# Designing a nanobody against a bacterial monooxygenase family protein

The target is an antibiotic biosynthesis monooxygenase family protein from Streptosporangiales.

Target sequence: MIAVTRFTVPAEEAESFTGQARSVLTALETMPGHDGGRLARAMDDQDLWLMITEWEGAGFYRRALSNFEVRMAILPLMTYMINEPGAYEPV

Starting nanobody, numbered sequentially along the chain: QVQLQESGGGLVEAGGSLRLSCLGSGLTVSSYDMGWFRQAPGKEREFVASIFSGDGATNYADSVKGRFTISRDNAKNTVYLQMSSLKPEDTAVYYCAGLLFFSGVVWGQGTQVTVSS

Computed backbone of the complex, before any changes:
């Protein structure tokens, strides 16, 4: 299972955002069923960022998002989030 | 069809109090991690307070701890922000937001709070 969250981040906020996004990745990495995670910036849009994580299944991802420390880490990112589907099933 | 609508903003003197309301339509606010954010002119939108789905655990930005209280009334499908000891630096547009999973954020349109000295 693949989870994708995209963000619009002004260039002047990129350093702070990167620290906050890495805290989310660190928190998720400790959760059962976690299989990988990356943070990336779009090469053709400097304000566009992507977080991708991989999970053994959608249930593992949903349970990870209920963890208190994960939820605390996500709060500061909410202001940058693009509202779109983020859960994908490999084909 | 899923909406959050803030109300209760206005002009208040420093040291005063205000209660903001966030009414949910088309969603059950108790199922979401709900939060208040604020944006002052020329600044980034910043986290103020949250109330989590389930047990209703609350969290606050350091700048508002002891002065602001977030609460939820499930019967009215409404989240509140009680603001006390207001300062001019609390002047901002206040936004209600709800998070369900790490991809679905619902934002309200905001309510202006102005604190005069």
């Amino acid at each position: 299972m693949i989870a994708v969250t995209r963000f619009t981040v002004p260039a002047e906020e990129a350093e702070s955002f990167t620290g906050q996004a890495r805290s989310v990745l660190t928190a998720l990495e400790t959760m059962p069923g976690h299989d990988g995670g990356r943070l990336a910036r779009a090469m053709d849009d400097q304000d566009l960022w992507l977080m991708i994580t991989e999970w053994e299944g959608a249930g593992f991802y949903r349970r990870a998002l209920s963890n208190f420390e994960v939820r605390m880490a996500i709060l500061p990112l909410m202001t940058y989030m693009i509202n779109e589907p983020g859960a994908y099933e490999p084909v | 069809q899923v909406q959050l609508q803030e109300s209760g903003g206005g002009l208040v003197e420093a040291g005063g109090s205000l209660r903001l309301s966030c009414l949910g339509s088309g969603l059950t606010v108790s199922s979401y991690d709900m939060g208040w954010f604020r944006q002052a002119p020329g600044k980034e939108r910043e986290f103020v307070a949250s109330i989590f789905s389930g047990d209703g655990a609350t969290n606050y930005a350091d700048s508002v701890k002891g002065r602001f209280t977030i609460s939820r009334d499930n019967a009215k499908n409404t989240v509140y922000l009680q603001m006390s000891s207001l300062k001019p630096e609390d002047t901002a547009v206040y936004y209600c937001a709800g998070l369900l999973f790490f991809s679905g954020v619902v934002w309200g349109q905001g309510t202006q709070v102005t604190v005069s000295s």

All structures and binding outcomes here are predicted from models of the complex, and none is measured.

## The CDR2 face and the CDR3 loop

The first trial makes the substitution Asn59Val in the binder's CDR2, where the asparagine lies against target Met72. The modelled interface improves, and this variant becomes the parent sequence for subsequent trials. Valine meets target Phe68 and Leu75 instead, a nonpolar patch that probably suits it better than an amide.

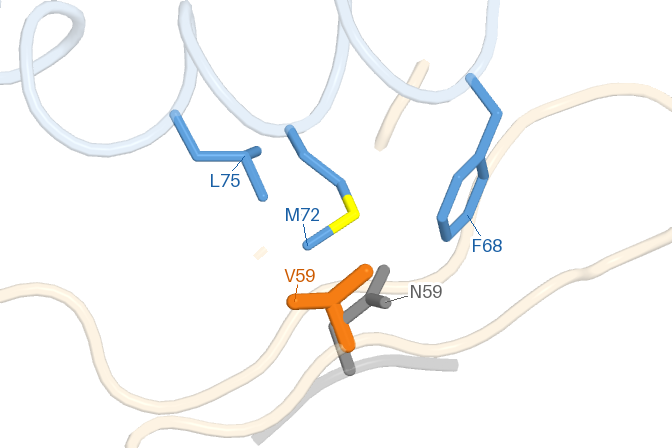
Asn59Val with target Phe68, Met72 and Leu75; in close-ups, the old side chain is gray, the new one orange and the target's residues blue. Throughout, dashed lines are the polar contacts of just the one model drawn; the text counts only contacts that most of the models share.

Phe101Leu and Ser103Ile come together in CDR3. Phe101 rests on target Arg62 and Leu65, while Ser103 forms a backbone-to-backbone hydrogen bond with target Glu84. The modelled interface deteriorates sharply. Leucine keeps the same neighbours, but isoleucine loses the bond, and binder Phe102 leaves target Thr5 and Phe7. The loop appears to shift, though neither substitution can be singled out.

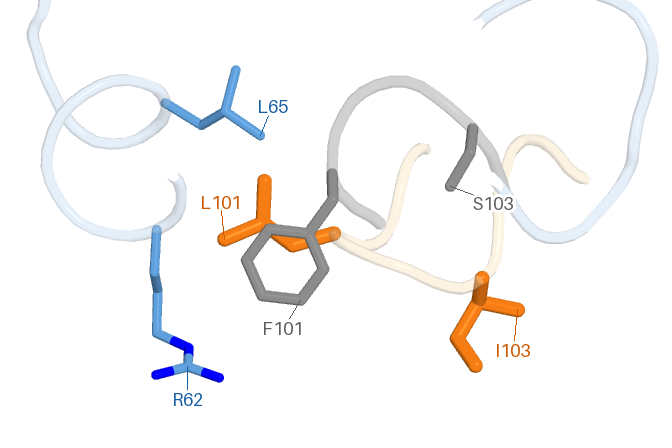
Phe101Leu and Ser103Ile with target Arg62 and Leu65, the old binder overlaid on the new pose.

Phe52Trp enlarges a CDR2 ring that contacts target Phe68, Arg71, Met72 and Leu75. Here the modelled interface deteriorates. Tryptophan retains only Phe68 and Arg71, and binder Ser53 loses its hydrogen bonds to Arg71, suggesting that the larger ring unsettles the loop.

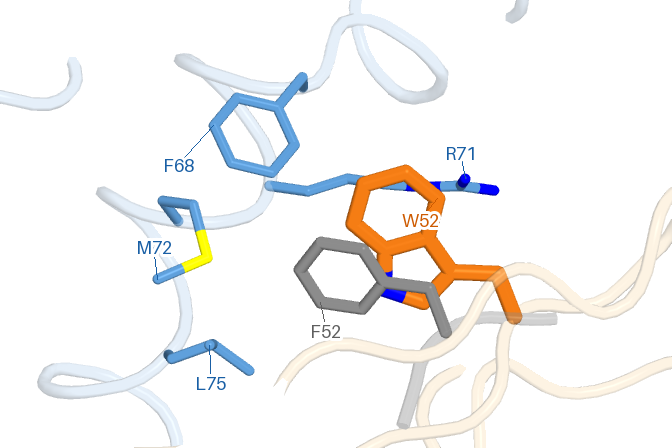
Phe52Trp with target Phe68, Arg71, Met72 and Leu75.

Phe102Tyr adds a hydroxyl in CDR3. The phenylalanine sits among target Thr5, Phe7, Val24, Met51, Leu65, Ile74, Leu77 and Met81, with a backbone hydrogen bond to Thr5. A large deterioration of the modelled interface follows. Tyrosine leaves this pocket for target Tyr61 and Ala87, hydrogen bonding to the backbones of Ala58 and Gly86. Burying a hydroxyl in such a nonpolar site is probably too costly.

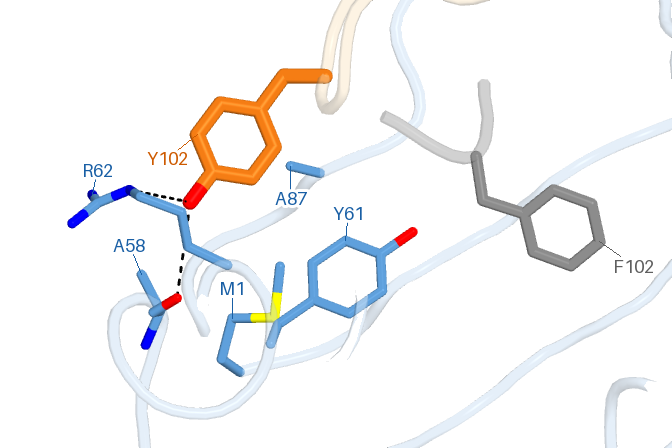
Phe102Tyr with target Met1, Ala58, Tyr61, Arg62 and Ala87, the old binder overlaid on the new pose.

## Around the target's helices

Asp33Trp replaces a CDR1 residue that forms a salt bridge with target Arg71. The modelled interface deteriorates. Tryptophan reaches target Arg71, Leu75 and Met78, but the added nonpolar contact apparently cannot repay the lost charge pairing.

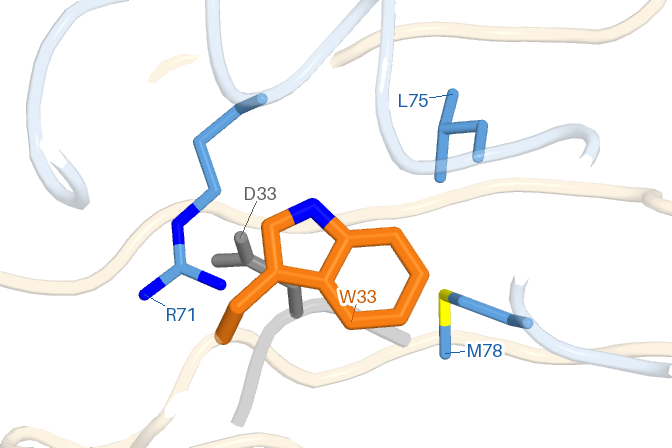
Asp33Trp with target Arg71, Leu75 and Met78.

In CDR2, Ala57 only grazes target Phe68. With Ala57Phe, the modelled interface deteriorates. The new ring does settle against Phe68, but binder Val59 loses its own contact there, so the two may be competing for one surface.

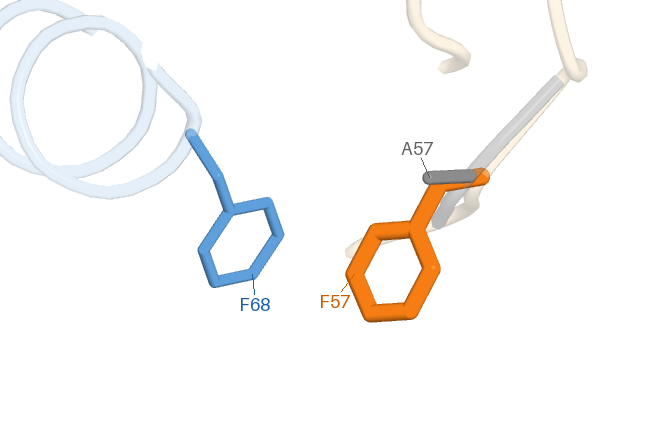
Ala57Phe with target Phe68.

The next trial pairs Phe101Gly with Val105Ile in CDR3. Phe101 contacts target Arg62 and Leu65; Val105 touches target Met81 and Asn83, with a backbone hydrogen bond to Asn83. The modelled interface improves, and both substitutions enter the parent sequence. Glycine just brushes Leu65, while isoleucine keeps valine's interactions and adds target Met78. Binder Phe102 loses touch with target Leu77 but stays in its pocket. Fuller packing at 105 or greater backbone freedom at 101 could be responsible; the trial does not separate them.

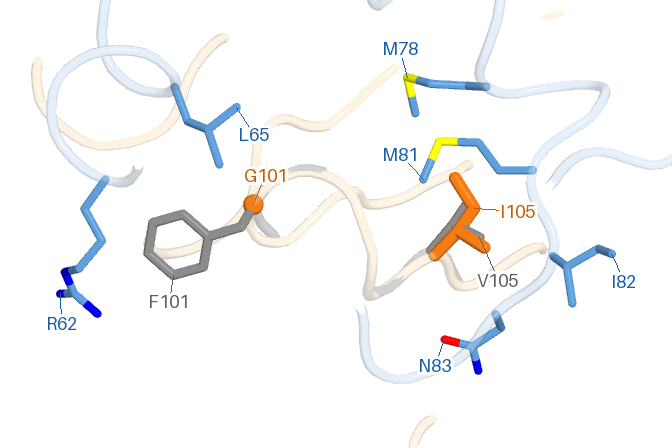
Phe101Gly and Val105Ile with target Arg62, Leu65, Met78, Met81, Ile82 and Asn83.

Ser50Val changes a small CDR2 residue lying against target Leu75. The result is a deterioration of the modelled interface. Valine still touches Leu75, but binder Phe52 no longer does; binder Val59 also leaves target Phe68, and Ser53 loses its backbone bond to target Arg71. The branched side chain seems to crowd its neighbours.

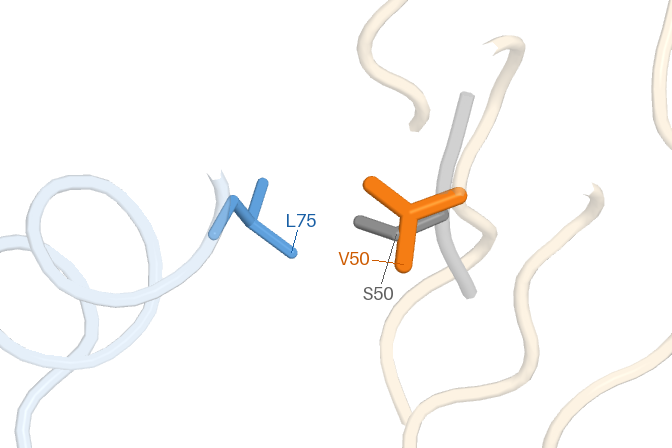
Ser50Val with target Leu75.

## CDR3 and the target's pocket

Ile105Trp puts a large ring where isoleucine contacts target Met78, Met81 and Asn83. The modelled interface deteriorates greatly. Tryptophan keeps both methionines and the backbone bond to Asn83, yet binder Leu99 loses target Met81, and the backbone bonds from binder Phe102 to target Thr5 and from Ser53 to Arg71 disappear. Its bulk probably displaces surrounding parts of the binder.

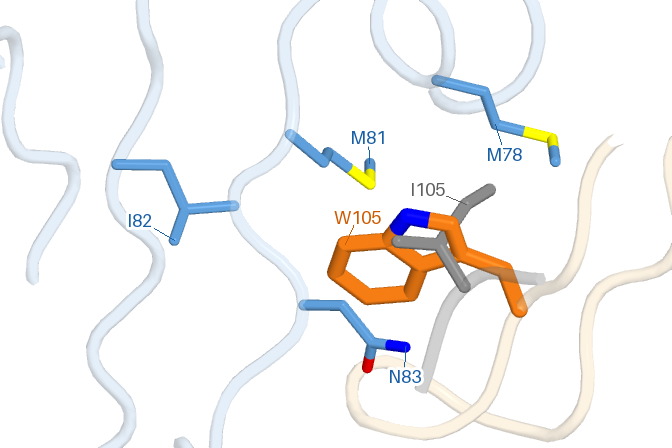
Ile105Trp with target Met78, Met81, Ile82 and Asn83.

Phe102Tyr is now combined with Ile105Val, changing both the pocket residue and the side chain against target Met78, Met81 and Asn83. The modelled interface deteriorates sharply. Tyrosine again sits outside the pocket, touching target Tyr61, Leu65 and Ala87 and hydrogen bonding to Arg62, while valine gives up Met78. Since Phe102Tyr alone had a similar effect, it is the likelier cause.

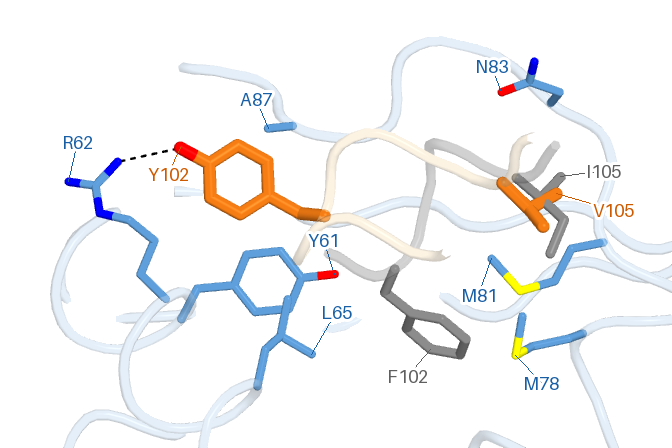
Phe102Tyr and Ile105Val with target Tyr61, Arg62, Leu65, Met78, Met81, Asn83 and Ala87.

## Target Arg71 and the rim of the pocket

Asp33Lys reverses the charge of the binder residue paired with target Arg71. The modelled interface deteriorates severely, and the binder can no longer be placed reliably. Repulsion between lysine and arginine, on top of the lost salt bridge, is a plausible explanation.

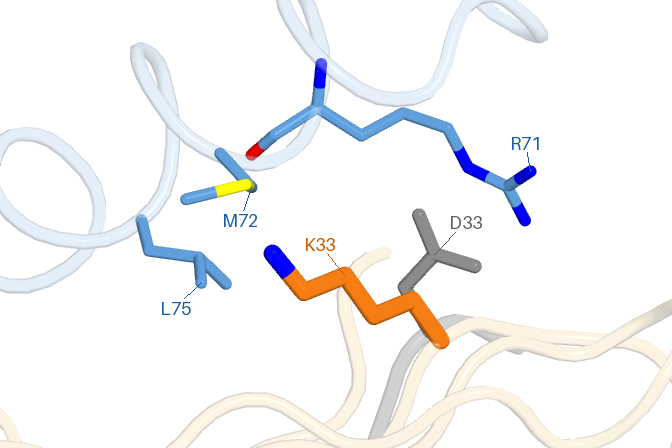
Asp33Lys with target Arg71, Met72 and Leu75, the variant overlaid on the earlier pose.

Ser103Asn alters the CDR3 residue whose backbone bonds to that of target Glu84. The modelled interface is essentially unchanged, so the parent sequence keeps serine. Asparagine preserves the bond, adds another to the Glu84 backbone and touches target Gly86. Such gains may be offset by the water that a polar group must shed to make them.

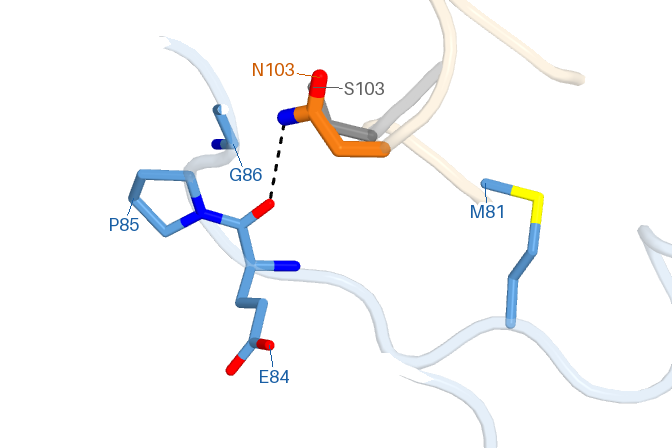
Ser103Asn with target Met81, Glu84, Pro85 and Gly86.

Leu99Glu and Phe102Ile are tried together in CDR3, where Leu99 covers target Met78 and Met81 and Phe102 fills the pocket. The modelled interface deteriorates greatly, leaving no dependable binding geometry. A charge facing the methionines and a smaller pocket residue could each do harm, but their shares are unknown.

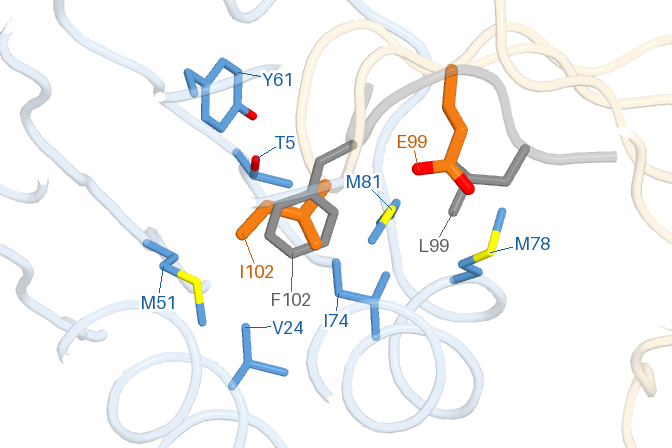
Leu99Glu and Phe102Ile with target Thr5, Val24, Met51, Tyr61, Ile74, Met78 and Met81.

Phe102Pro changes the pocket residue alone, including the backbone that bonds to target Thr5. There is a large deterioration in the modelled interface, and the binder's position becomes uncertain. Proline is probably too short to fill the pocket, and it also constrains the loop and lacks a backbone NH.

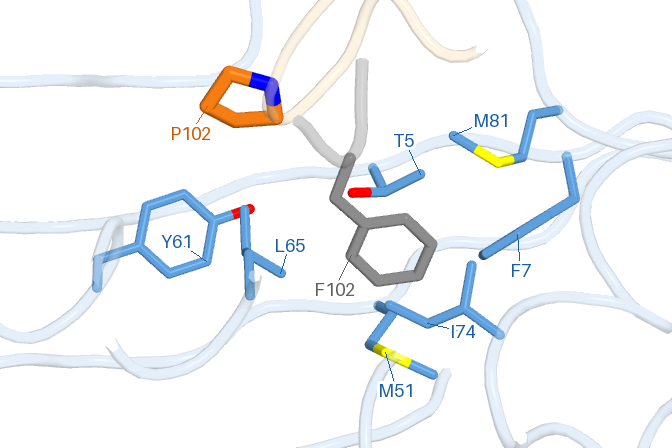
Phe102Pro with target Thr5, Phe7, Met51, Tyr61, Leu65, Ile74 and Met81.

Gly104Thr adds a side chain at a CDR3 position that only skims target Asn83. The modelled interface improves, and threonine joins the parent sequence. It makes just as little contact with Asn83, and binder Trp107 loses target Met78, so the contacts do not explain the gain. Threonine may steady the loop by limiting its flexibility.

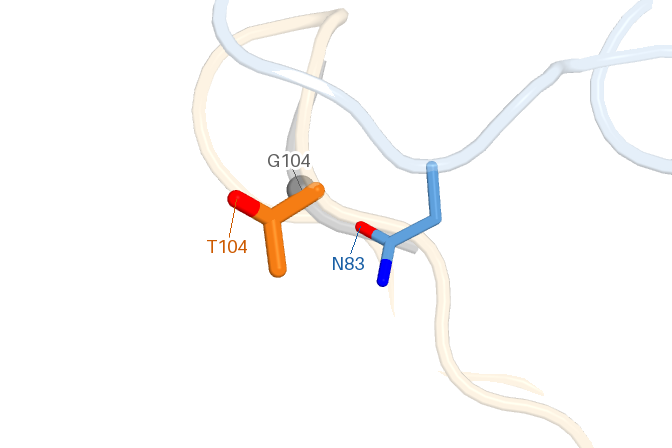
Gly104Thr with target Asn83.

Next door, Ser103Val replaces the serine that is backbone-bonded to target Glu84. The modelled interface deteriorates sharply. Valine touches target Pro85, but the bond is gone, as it was in the variant carrying isoleucine here. Both branch at the beta carbon, unlike serine and asparagine, which suggests that such branching disfavours the backbone pairing.

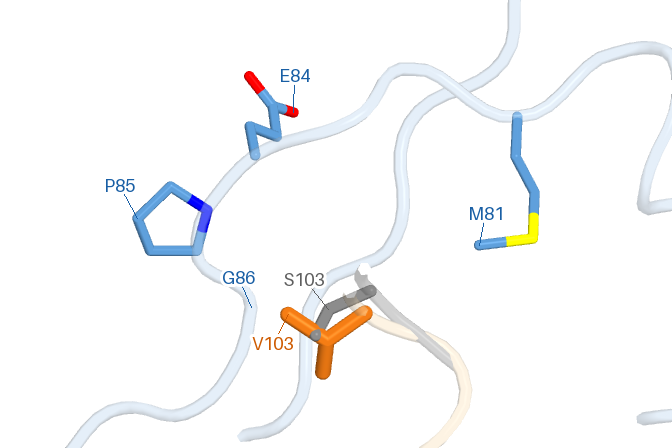
Ser103Val with target Met81, Glu84, Pro85 and Gly86.

Asp33Tyr exchanges the CDR1 partner of target Arg71 for a neutral aromatic residue. The modelled interface deteriorates severely, with no trustworthy placement of the binder. Like tryptophan and lysine, tyrosine cannot supply the negative charge, which is the likely common fault. Why it fares worse than tryptophan is unclear.

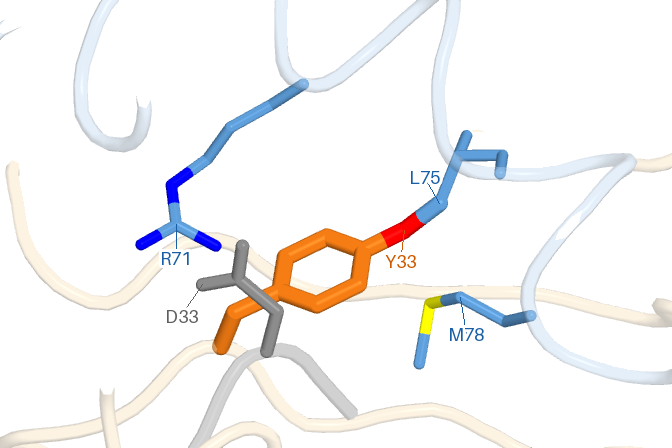
Asp33Tyr with target Arg71, Leu75 and Met78.

## What the target asks of a binder

The best design carries Asn59Val, Phe101Gly, Gly104Thr and Val105Ile. Its modelled interface is confidently predicted and greatly improved over the starting one.

Best design: QVQLQESGGGLVEAGGSLRLSCLGSGLTVSSYDMGWFRQAPGKEREFVASIFSGDGATVYADSVKGRFTISRDNAKNTVYLQMSSLKPEDTAVYYCAGLLGFSTIVWGQGTQVTVSS

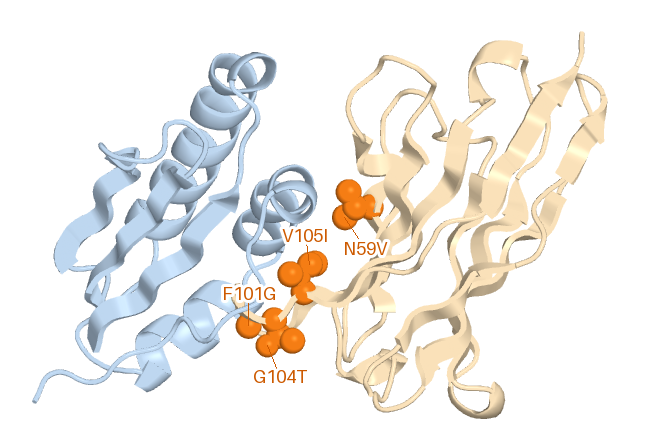
The whole final complex, with the target pale blue, the binder pale orange and side chains that differ from the start as orange spheres.

The predictions favor two anchors on the binder: phenylalanine at 102, filling the nonpolar pocket around target Phe7, Val24, Met51 and Ile74, and aspartate at 33, paired with target Arg71. Every variant that changes either one fares worse.

Around these, the models prefer nonpolar side chains of moderate size. Binder Phe52 and Val59 cover target Phe68, Met72 and Leu75, while binder Leu99 and Ile105 cover target Met78 and Met81. Binder positions 50 and 57 do better staying small. In CDR3, the predictions favor serine or asparagine at 103, preserving the backbone bond to target Glu84, and threonine at 104. Position 101 can do without its ring, at least alongside Ile105.

The predictions argue against a hydroxyl or proline at 102, loss of the negative charge at 33, beta branching at 103 and tryptophan at 52 or 105. On this target, added bulk often appears to disturb more than it contributes, so judge each substitution by its effect on neighbouring residues as well as by its own contacts.